The target is an EthD family reductase from Streptomyces beijiangensis, or possibly one domain of that protein. The binding site runs along a strand near its C-terminus and takes in neighboring loops and a helical stretch, offering a mix of exposed backbone, hydrophobic side chains and positive charges. The binder is a 91-residue miniprotein. All the structures here are computed, so read every effect on binding as a prediction and never as a measurement.

Target sequence: MHKLVVLYSKPADPDHFRDYYVTNHLPLVMNWPGLLAWRYSFDVAAIKGEAPYFAVFEGDFADAAAMAAARASPQGRRVAADVANYATGGAVIIHYPVQGGTG

Starting binder sequence: GALSAEDQAKAQLAMKIAKDFVKNMGLSLNAKDRKDLPVFRMDMEEDDDGERVAVVRIEYVDANGNEMEAEVFVDKKFLENAIKYGLFKVQ

The predicted pose of the binder on its target:
């Protein structure tokens, strides 16, 4: 399994970010080919001090090739182009292989 | 060829965001065995409409010693919004 994470810095207009993201951006994300599961939060906190990021997205793919194909697809490119509509503080994309369990 | 003023601004903003990521995540503290990391690589790519997009890729090492990659993309629309909202000043 391969995970994609997007870290968003604090935008100029947090209320716009939250509304646009849920209403307009997430529907585009749900069309990604090969996206197995996803989750997000606007409530990122640090154990100490202020969290450096405002929001986080996580998406799961079968492997790195599946993630790369999704990002290169028309749907993936549309998602990437849409980020500028809400993420005025910028975004960083991280990806890595994952192993997991339930206990 | 040479980068246009707009392309240079895209690259500068992408690099700023990438450097902030390294600082925010404390990545330099995890590089004791890989003093050559983190490494920043800047490229100019084209989207489907032929627009130039600045891409900064960051090679780094996580707390467990795994080699990782992060990416920052800056297109024209993002640059224009960043200038409008005071995130970035054109040189």
């Amino acid at each position: 399994m391969h995970k994609l994470v997007v870290l968003y810095s604090k935008p100029a207009d947090p209320d716009h970010f939250r509304d646009y993201y849920v209403t307009n951006h997430l529907p585009l994300v749900m069309n990604w080919p090969g996206l197995l599961a996803w989750r997000y939060s606007f409530d990122v906190a640090a154990i100490k001090g202020e969290a450096p990021y405002f929001a986080v997205f996580e998406g799961d793919f079968a492997d790195a090739a599946a993630m790369a194909a999704a990002r290169a697809s028309p749907q993936g490119r549309r998602v990437a182009a849409d980020v500028a509509n809400y993420a005025t503080g910028g975004a960083v994309i991280i990806h890595y292989p994952v192993q997991g369990g339930t206990g | 060829g040479a980068l246009s003023a707009e392309d240079q601004a895209k690259a500068q903003l992408a690099m700023k965001i990438a450097k902030d990521f390294v600082k925010n995540m404390g990545l330099s503290l995890n590089a004791k065995d890989r003093k050559d990391l983190p490494v920043f690589r800047m490229d100019m790519e084209e989207d489907d409409d032929g627009e130039r997009v600045a891409v900064v890729r960051i090679e780094y090492v996580d707390a467990n010693g795994n080699e990782m990659e992060a990416e920052v993309f800056v297109d024209k629309k993002f640059l224009e919004n960043a200038i409008k909202y005071g995130l970035f000043k054109v040189q």

In the starting model, the binder's third strand lies alongside target residues V92 to Y96, with a backbone hydrogen bond between binder E71 and target I93. The binder's first helix faces target L7, P52, Y53, V92 and I94, while its second helix covers the stretch from target A84 to G90. Changes always refer to binder residues, and each variant is built from, and compared with, the best design so far.

The first variant, D20->L, reduces predicted binding. D20 sits in the first helix and only grazes target Y53, and the leucine finds no lasting partner on the target. Nearby, binder N24 loses its hydrogen bond to Y53, a loss that new contacts from binder E69 and N81 apparently do not offset. A hydrophobic side chain has little to offer where there is nothing to bury it against.

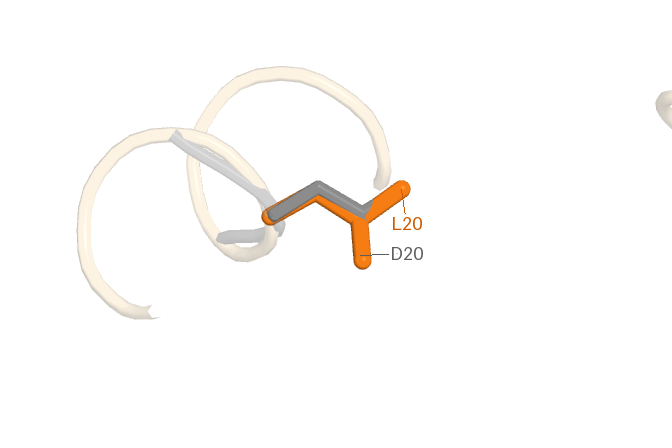
D20->L, with no target residue near enough to be drawn; in the close-ups the old side chain is gray, the new one orange and target residues blue. The close-ups each come from a single predicted structure, whose polar contacts are dashed; some don't hold up in repeat predictions, and the text doesn't count them.

With M25->F + F78->Y, predicted affinity decreases sharply. M25, in the first helix, has no consistent contact with the target, whereas F25 reaches target L7 and Y53. In the second helix, Y78 keeps the phenylalanine's contacts with target T88, G89 and G90 and adds a hydrogen bond to the G90 backbone. These gains do not explain the result, and the pair cannot tell us which change is responsible. More contacts need not mean a better design.

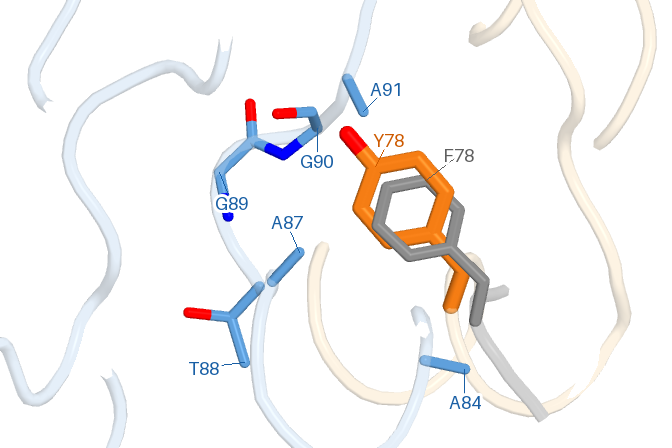
F78->Y beside target A84 and residues A87 to A91.

M25->A, made alone, also brings a large drop in predicted affinity. Neither the methionine nor the alanine holds a contact with the target, so the interface gives no direct explanation. The methionine may help to seat the first helix within the binder, a job that a lone methyl group would do poorly.

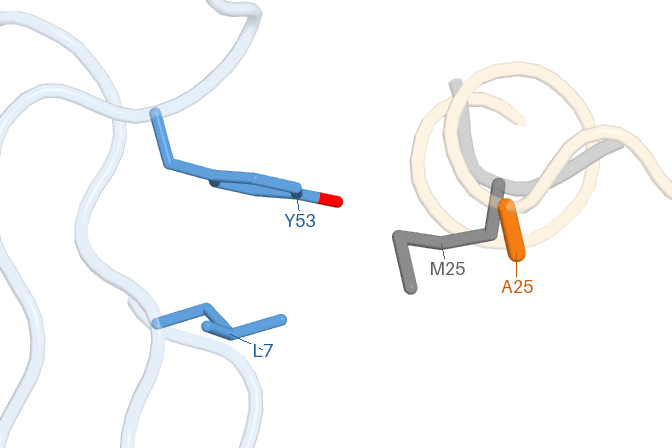
M25->A near target L7 and Y53.

Next comes F21->L + M25->F, for which predicted binding is greatly reduced. F21 normally extends from the first helix onto a hydrophobic patch formed by target L7, V92 and I94. The variant cannot be placed on the target with confidence, so its new contacts cannot be read, and either change could be at fault.

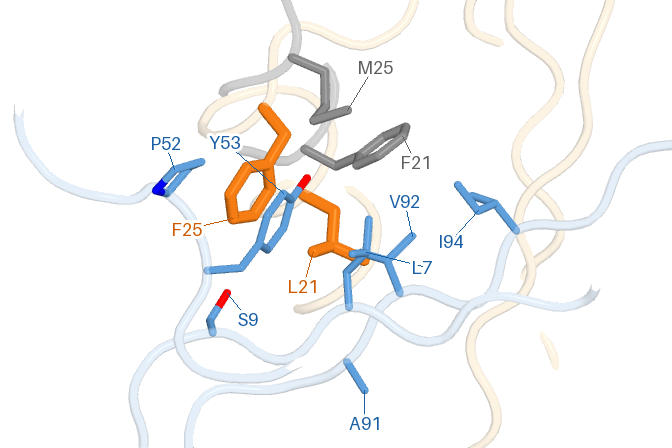
F21->L + M25->F with target residues including L7, P52, Y53, V92 and I94.

F21->L by itself lowers predicted affinity steeply, and again the modeled placement is uncertain. This change is therefore enough to do the damage without F25. Leucine is hydrophobic too, but it is smaller and lacks a flat ring, so it probably cannot span target L7, V92 and I94 as phenylalanine does.

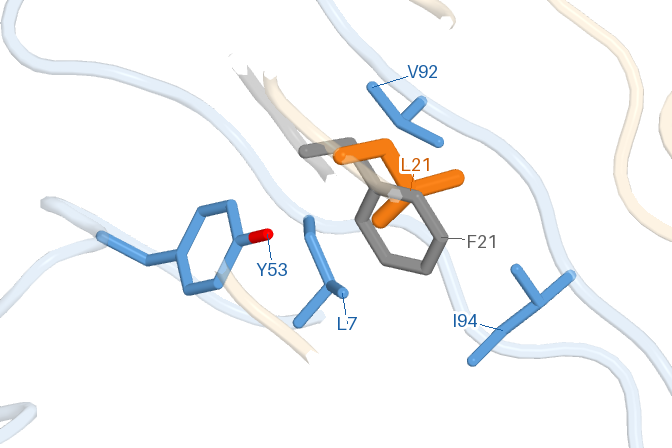
F21->L with target L7, Y53, V92 and I94.

D48->Y leaves predicted binding essentially unchanged. D48, in a binder loop, rests against target R77 and forms a salt bridge with it. Tyrosine gives up the charge pairing but still lies against the arginine. Exposed salt bridges often contribute little because water competes for both partners, which may be the case here. The starting design remains the best so far.

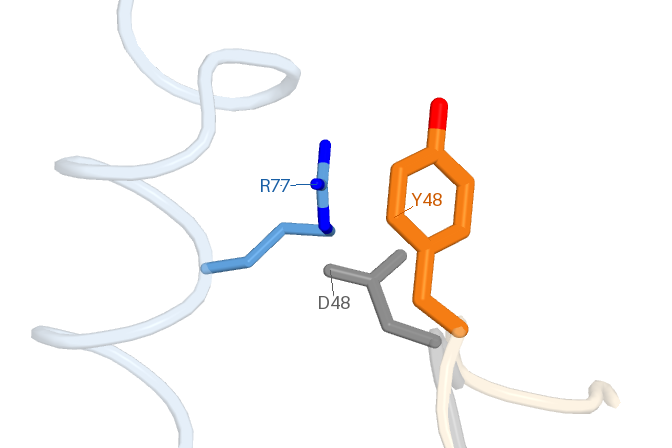
D48->Y next to target R77.

For K77->W, predicted affinity decreases markedly. The lysine, in the second helix, lies against target A84 and donates a hydrogen bond to target N85. Tryptophan keeps the A84 contact but loses that bond, and the bond from binder N24 to target Y53 disappears as well, although binder E69 and N81 pick up contacts. A flexible side chain with a polar tip seems to suit this spot better than a bulky, rigid ring.

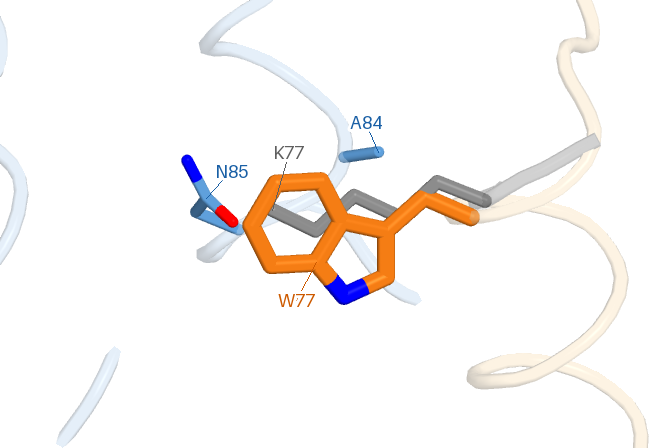
K77->W beside target A84 and N85.

A70->E + F73->Y gives much weaker predicted binding. Both positions are in the third strand, where A70 lightly brushes target V92, I93 and I94, and F73 leans on I93. No reliable arrangement of the complex emerges for the variant. Forcing a charged glutamate into tight, hydrophobic surroundings is a plausible cause, but the hydroxyl added at position 73 could also contribute.

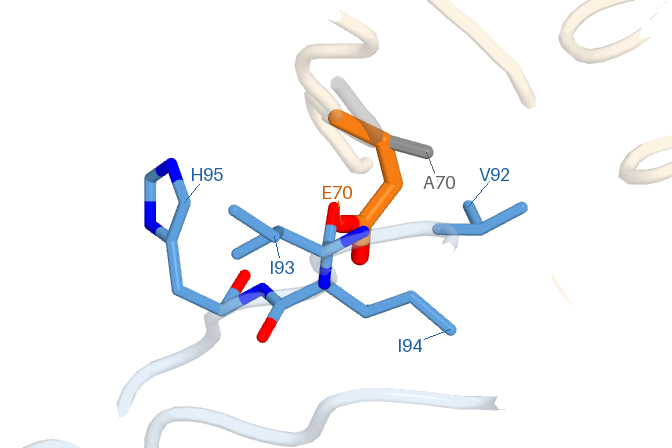
A70->E, with the variant laid onto the earlier design's pose, near target V92, I93, I94 and H95.

With F78->L, predicted affinity increases. The leucine in the second helix still meets target T88 and G90, but no longer touches G89. Since a contact is lost, the contacts alone do not account for the gain. One possibility is that a smaller aliphatic side chain settles more comfortably than a ring against this glycine-rich target loop. F78->L is carried forward in the new best design so far.

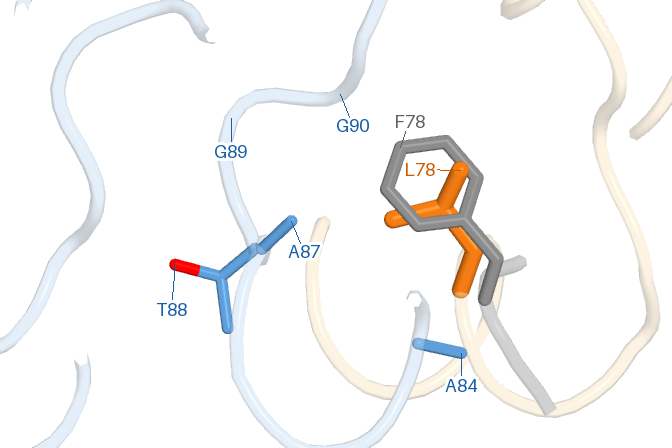
F78->L with target A84, A87, T88, G89 and G90.

E71->R causes a large decrease in predicted affinity. Binder E71, in the third strand, forms a salt bridge with target R71, which happens to share its number. The new arginine preserves the backbone hydrogen bond to target I93 but brings its positive charge close to that of target R71, and binder N24 loses its bond to target Y53. Repulsion between like charges is the likely explanation.

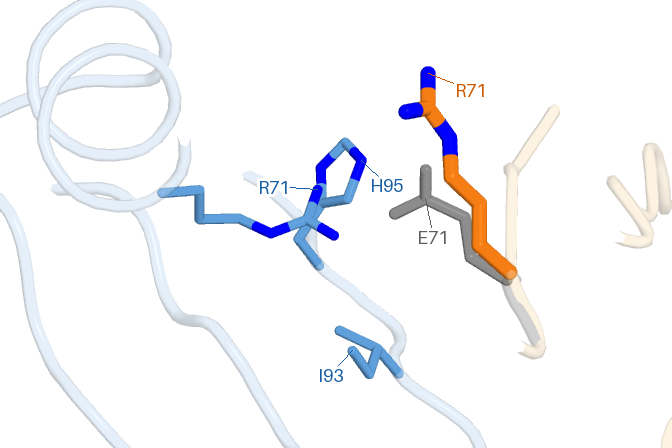
Binder E71->R with target R71, I93 and H95.

Predicted binding is reduced by K77->S + Y85->F, both in the second helix. Serine is too short to do more than skim target A84, and the hydrogen bond to target N85 is gone. Binder F85 retains the tyrosine's contacts with target A12 and T88. Suspicion thus falls on position 77, in keeping with the tryptophan result, though the loss of the tyrosine hydroxyl is not tested separately.

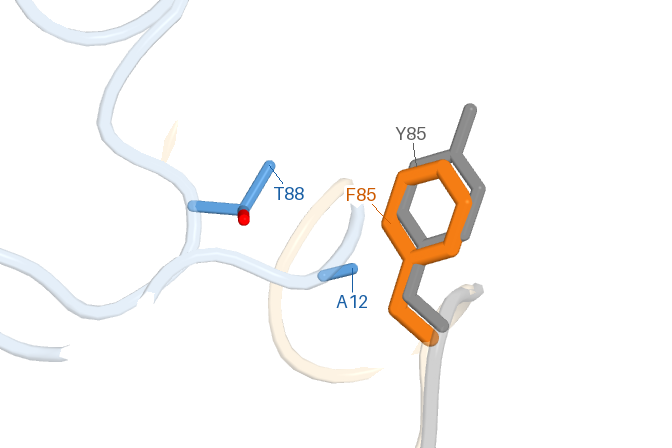
Y85->F beside target A12 and T88.

D75->T makes no appreciable difference to predicted affinity. The aspartate, in the loop just before the second helix, has only glancing contact with target A81 and A84, and the threonine only with A84. This peripheral position appears not to need its charge. The change is not kept.

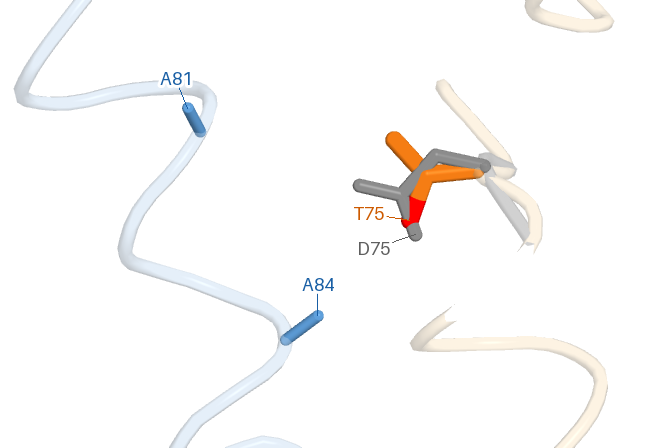
D75->T near target A81 and A84.

After N81->I, predicted binding is far weaker. From the second helix, N81 hydrogen bonds to the backbone of target A84 and touches target T88. Isoleucine keeps the T88 contact but has no polar group with which to make the bond. Binder L87 also slips off T88, while binder K77 gains contact with target N85. The asparagine probably matters because it satisfies a target backbone group that a hydrophobic side chain would merely cover.

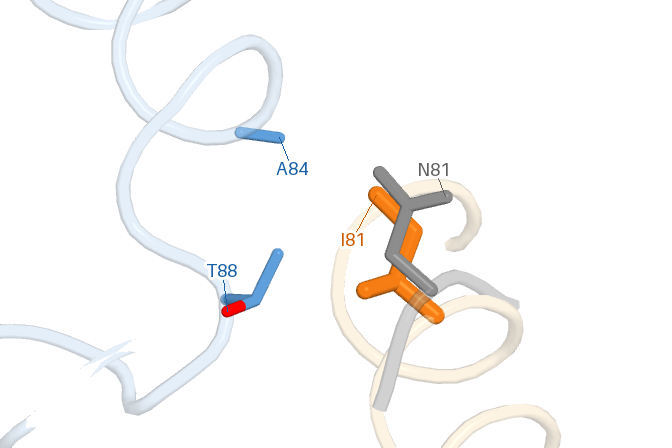
N81->I with target A84 and T88.

V39->T + L87->Q improves predicted binding. Position 39, in the first strand, makes no sustained contact with the target as either residue. Position 87, in the loop after the second helix, changes considerably. Where leucine only touched target T88, glutamine hydrogen bonds to T88 and to the backbone of target K10, A12 and G89, while nestling against P11, A12 and T88. Binder L78 meanwhile trades its contact with target G90 for one with A84.

An amide can both donate and accept hydrogen bonds, which suits a spot where target loops expose their backbone. Q87 is thus the likelier source of the gain, although neither change is tried alone. Both join F78->L in the best design so far.

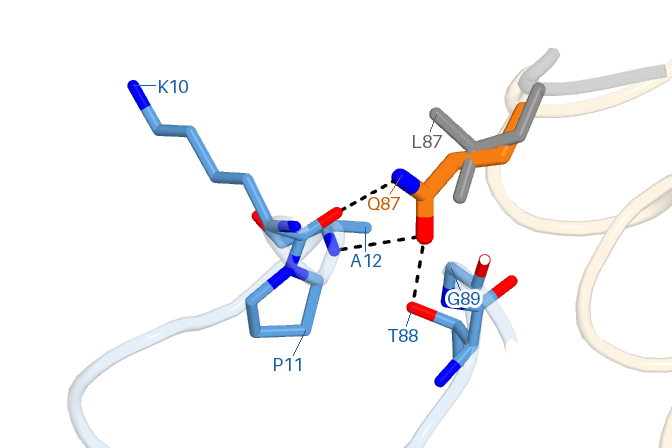
L87->Q among target K10, P11, A12, T88 and G89.

With F21->M + N81->Q, predicted affinity falls a long way. Methionine touches only target V92, giving up L7 and I94. Glutamine at position 81 rests on target T88 but misses the hydrogen bond to the A84 backbone, perhaps because its amide sits one carbon further out. Each loss echoes an earlier single change at the same position, but their shares in this result cannot be separated.

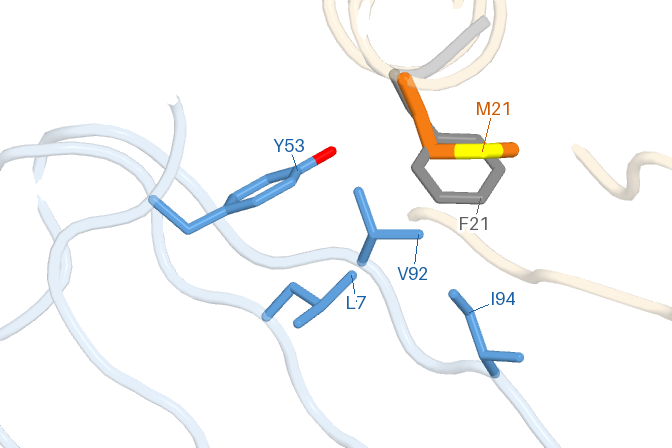
F21->M with target L7, Y53, V92 and I94.

Predicted binding holds about level with E71->Y. The salt bridge to target R71 is lost, the backbone hydrogen bond to target I93 remains, and binder E69 gains contact with target H95. Set beside E71->R, this suggests that the salt bridge is dispensable and that the earlier penalty comes from introducing a positive charge. The best design so far keeps its glutamate.

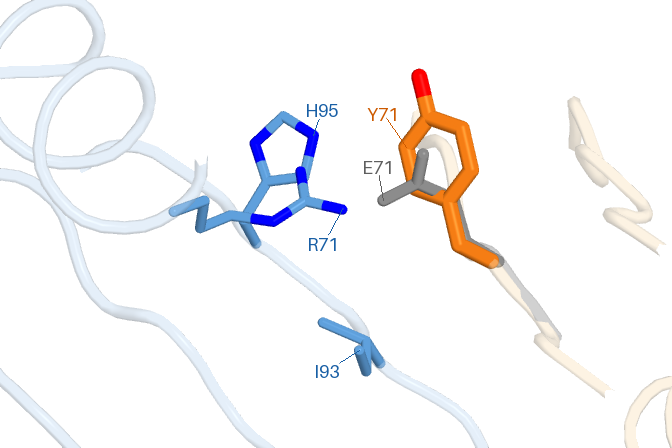
Binder E71->Y with target R71, I93 and H95.

D48->E has no clear effect on predicted affinity. The longer acidic side chain preserves both the contact and the salt bridge with target R77. Aspartate, glutamate and tyrosine all fare about equally here, so this loop position looks tolerant, and D48 stays.

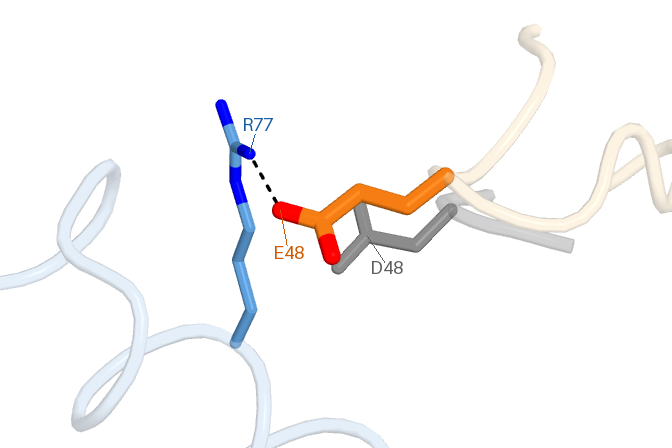
D48->E next to target R77.

F21->T strongly reduces predicted binding. The small, partly polar threonine reaches target V92 but neither L7 nor I94. Binder M25 now touches I94, evidently without making up the difference. As with leucine and methionine, the likely problem is that the replacement covers less of the hydrophobic patch than the phenyl ring does.

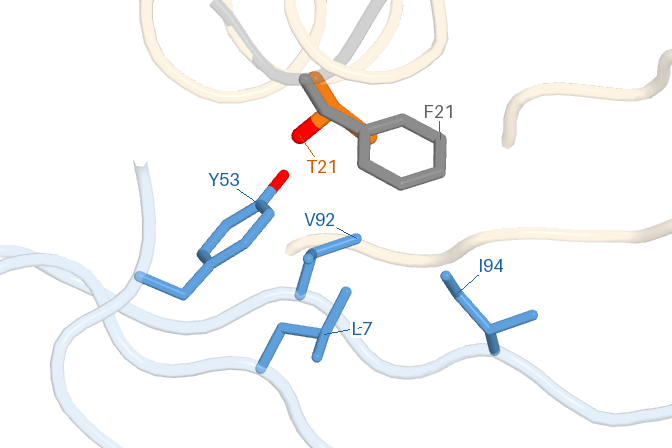
F21->T with target L7, Y53, V92 and I94.

E69->D + E71->Y, both in the third strand, leaves predicted affinity about where it was. The shorter D69 loses the hydrogen bond to target H95 and only grazes I93, I94 and H95. Y71 again keeps the backbone bond to target I93 without the salt bridge. Elsewhere, binder M25 meets target Y53 and binder L78 leaves target A84. Because E71->Y alone is also neutral, the bond to H95 appears to add little. Neither change is kept.

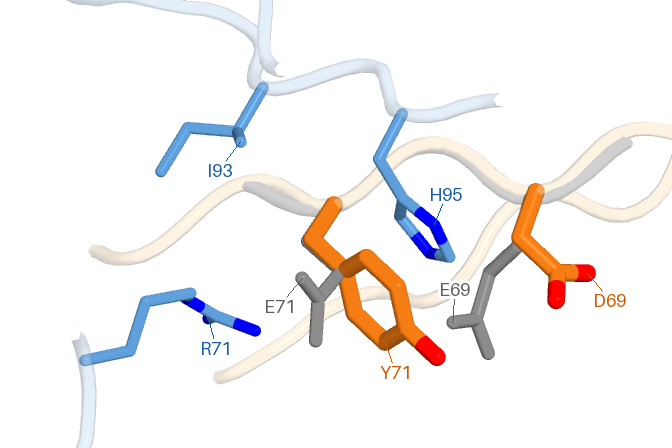
Binder E69->D + E71->Y with target R71, I93 and H95.

The best design overall carries V39->T + F78->L + L87->Q. Its predicted binding is improved over the start, and its interface is modeled with confidence.

Final binder sequence: GALSAEDQAKAQLAMKIAKDFVKNMGLSLNAKDRKDLPTFRMDMEEDDDGERVAVVRIEYVDANGNEMEAEVFVDKKLLENAIKYGQFKVQ

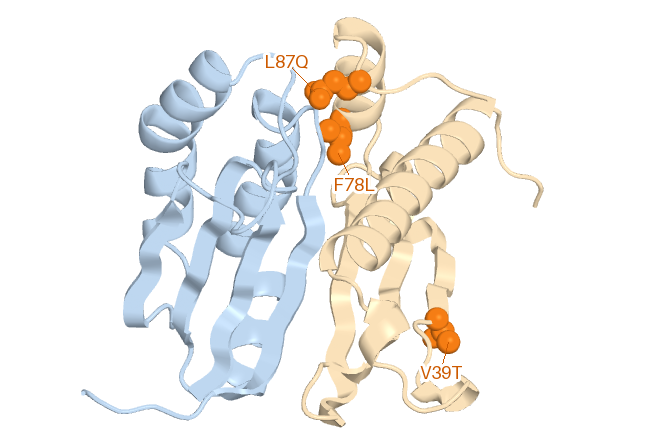
The whole final complex, with the target pale blue, the binder pale orange and the side chains that differ from the start shown as orange spheres.

For this target, the predictions favor a binder that pairs a strand with the backbone at target I93 and covers target L7, V92 and I94 with a large aromatic side chain, phenylalanine at binder position 21. Along the second helix, they favor lysine at 77 to reach target N85, leucine over phenylalanine at 78 beside target T88, and asparagine at 81 to bond to the backbone of target A84. In the following loop, they favor glutamine at 87, tested only alongside T39, to engage the target loops around A12 and T88. Methionine at 25 is worth keeping despite its scant contact with the target. Positions 48, 69 and 75 tolerate the changes tried, and neither salt bridge looks essential.

The predictions argue against smaller side chains at 21, leucine at 20, a positive charge at 71 facing target R71, and replacements at 77 or 81 that give up their hydrogen bonds. They also caution against combining a charge at 70 with tyrosine at 73, where the binder's strand lies against the target's hydrophobic residues.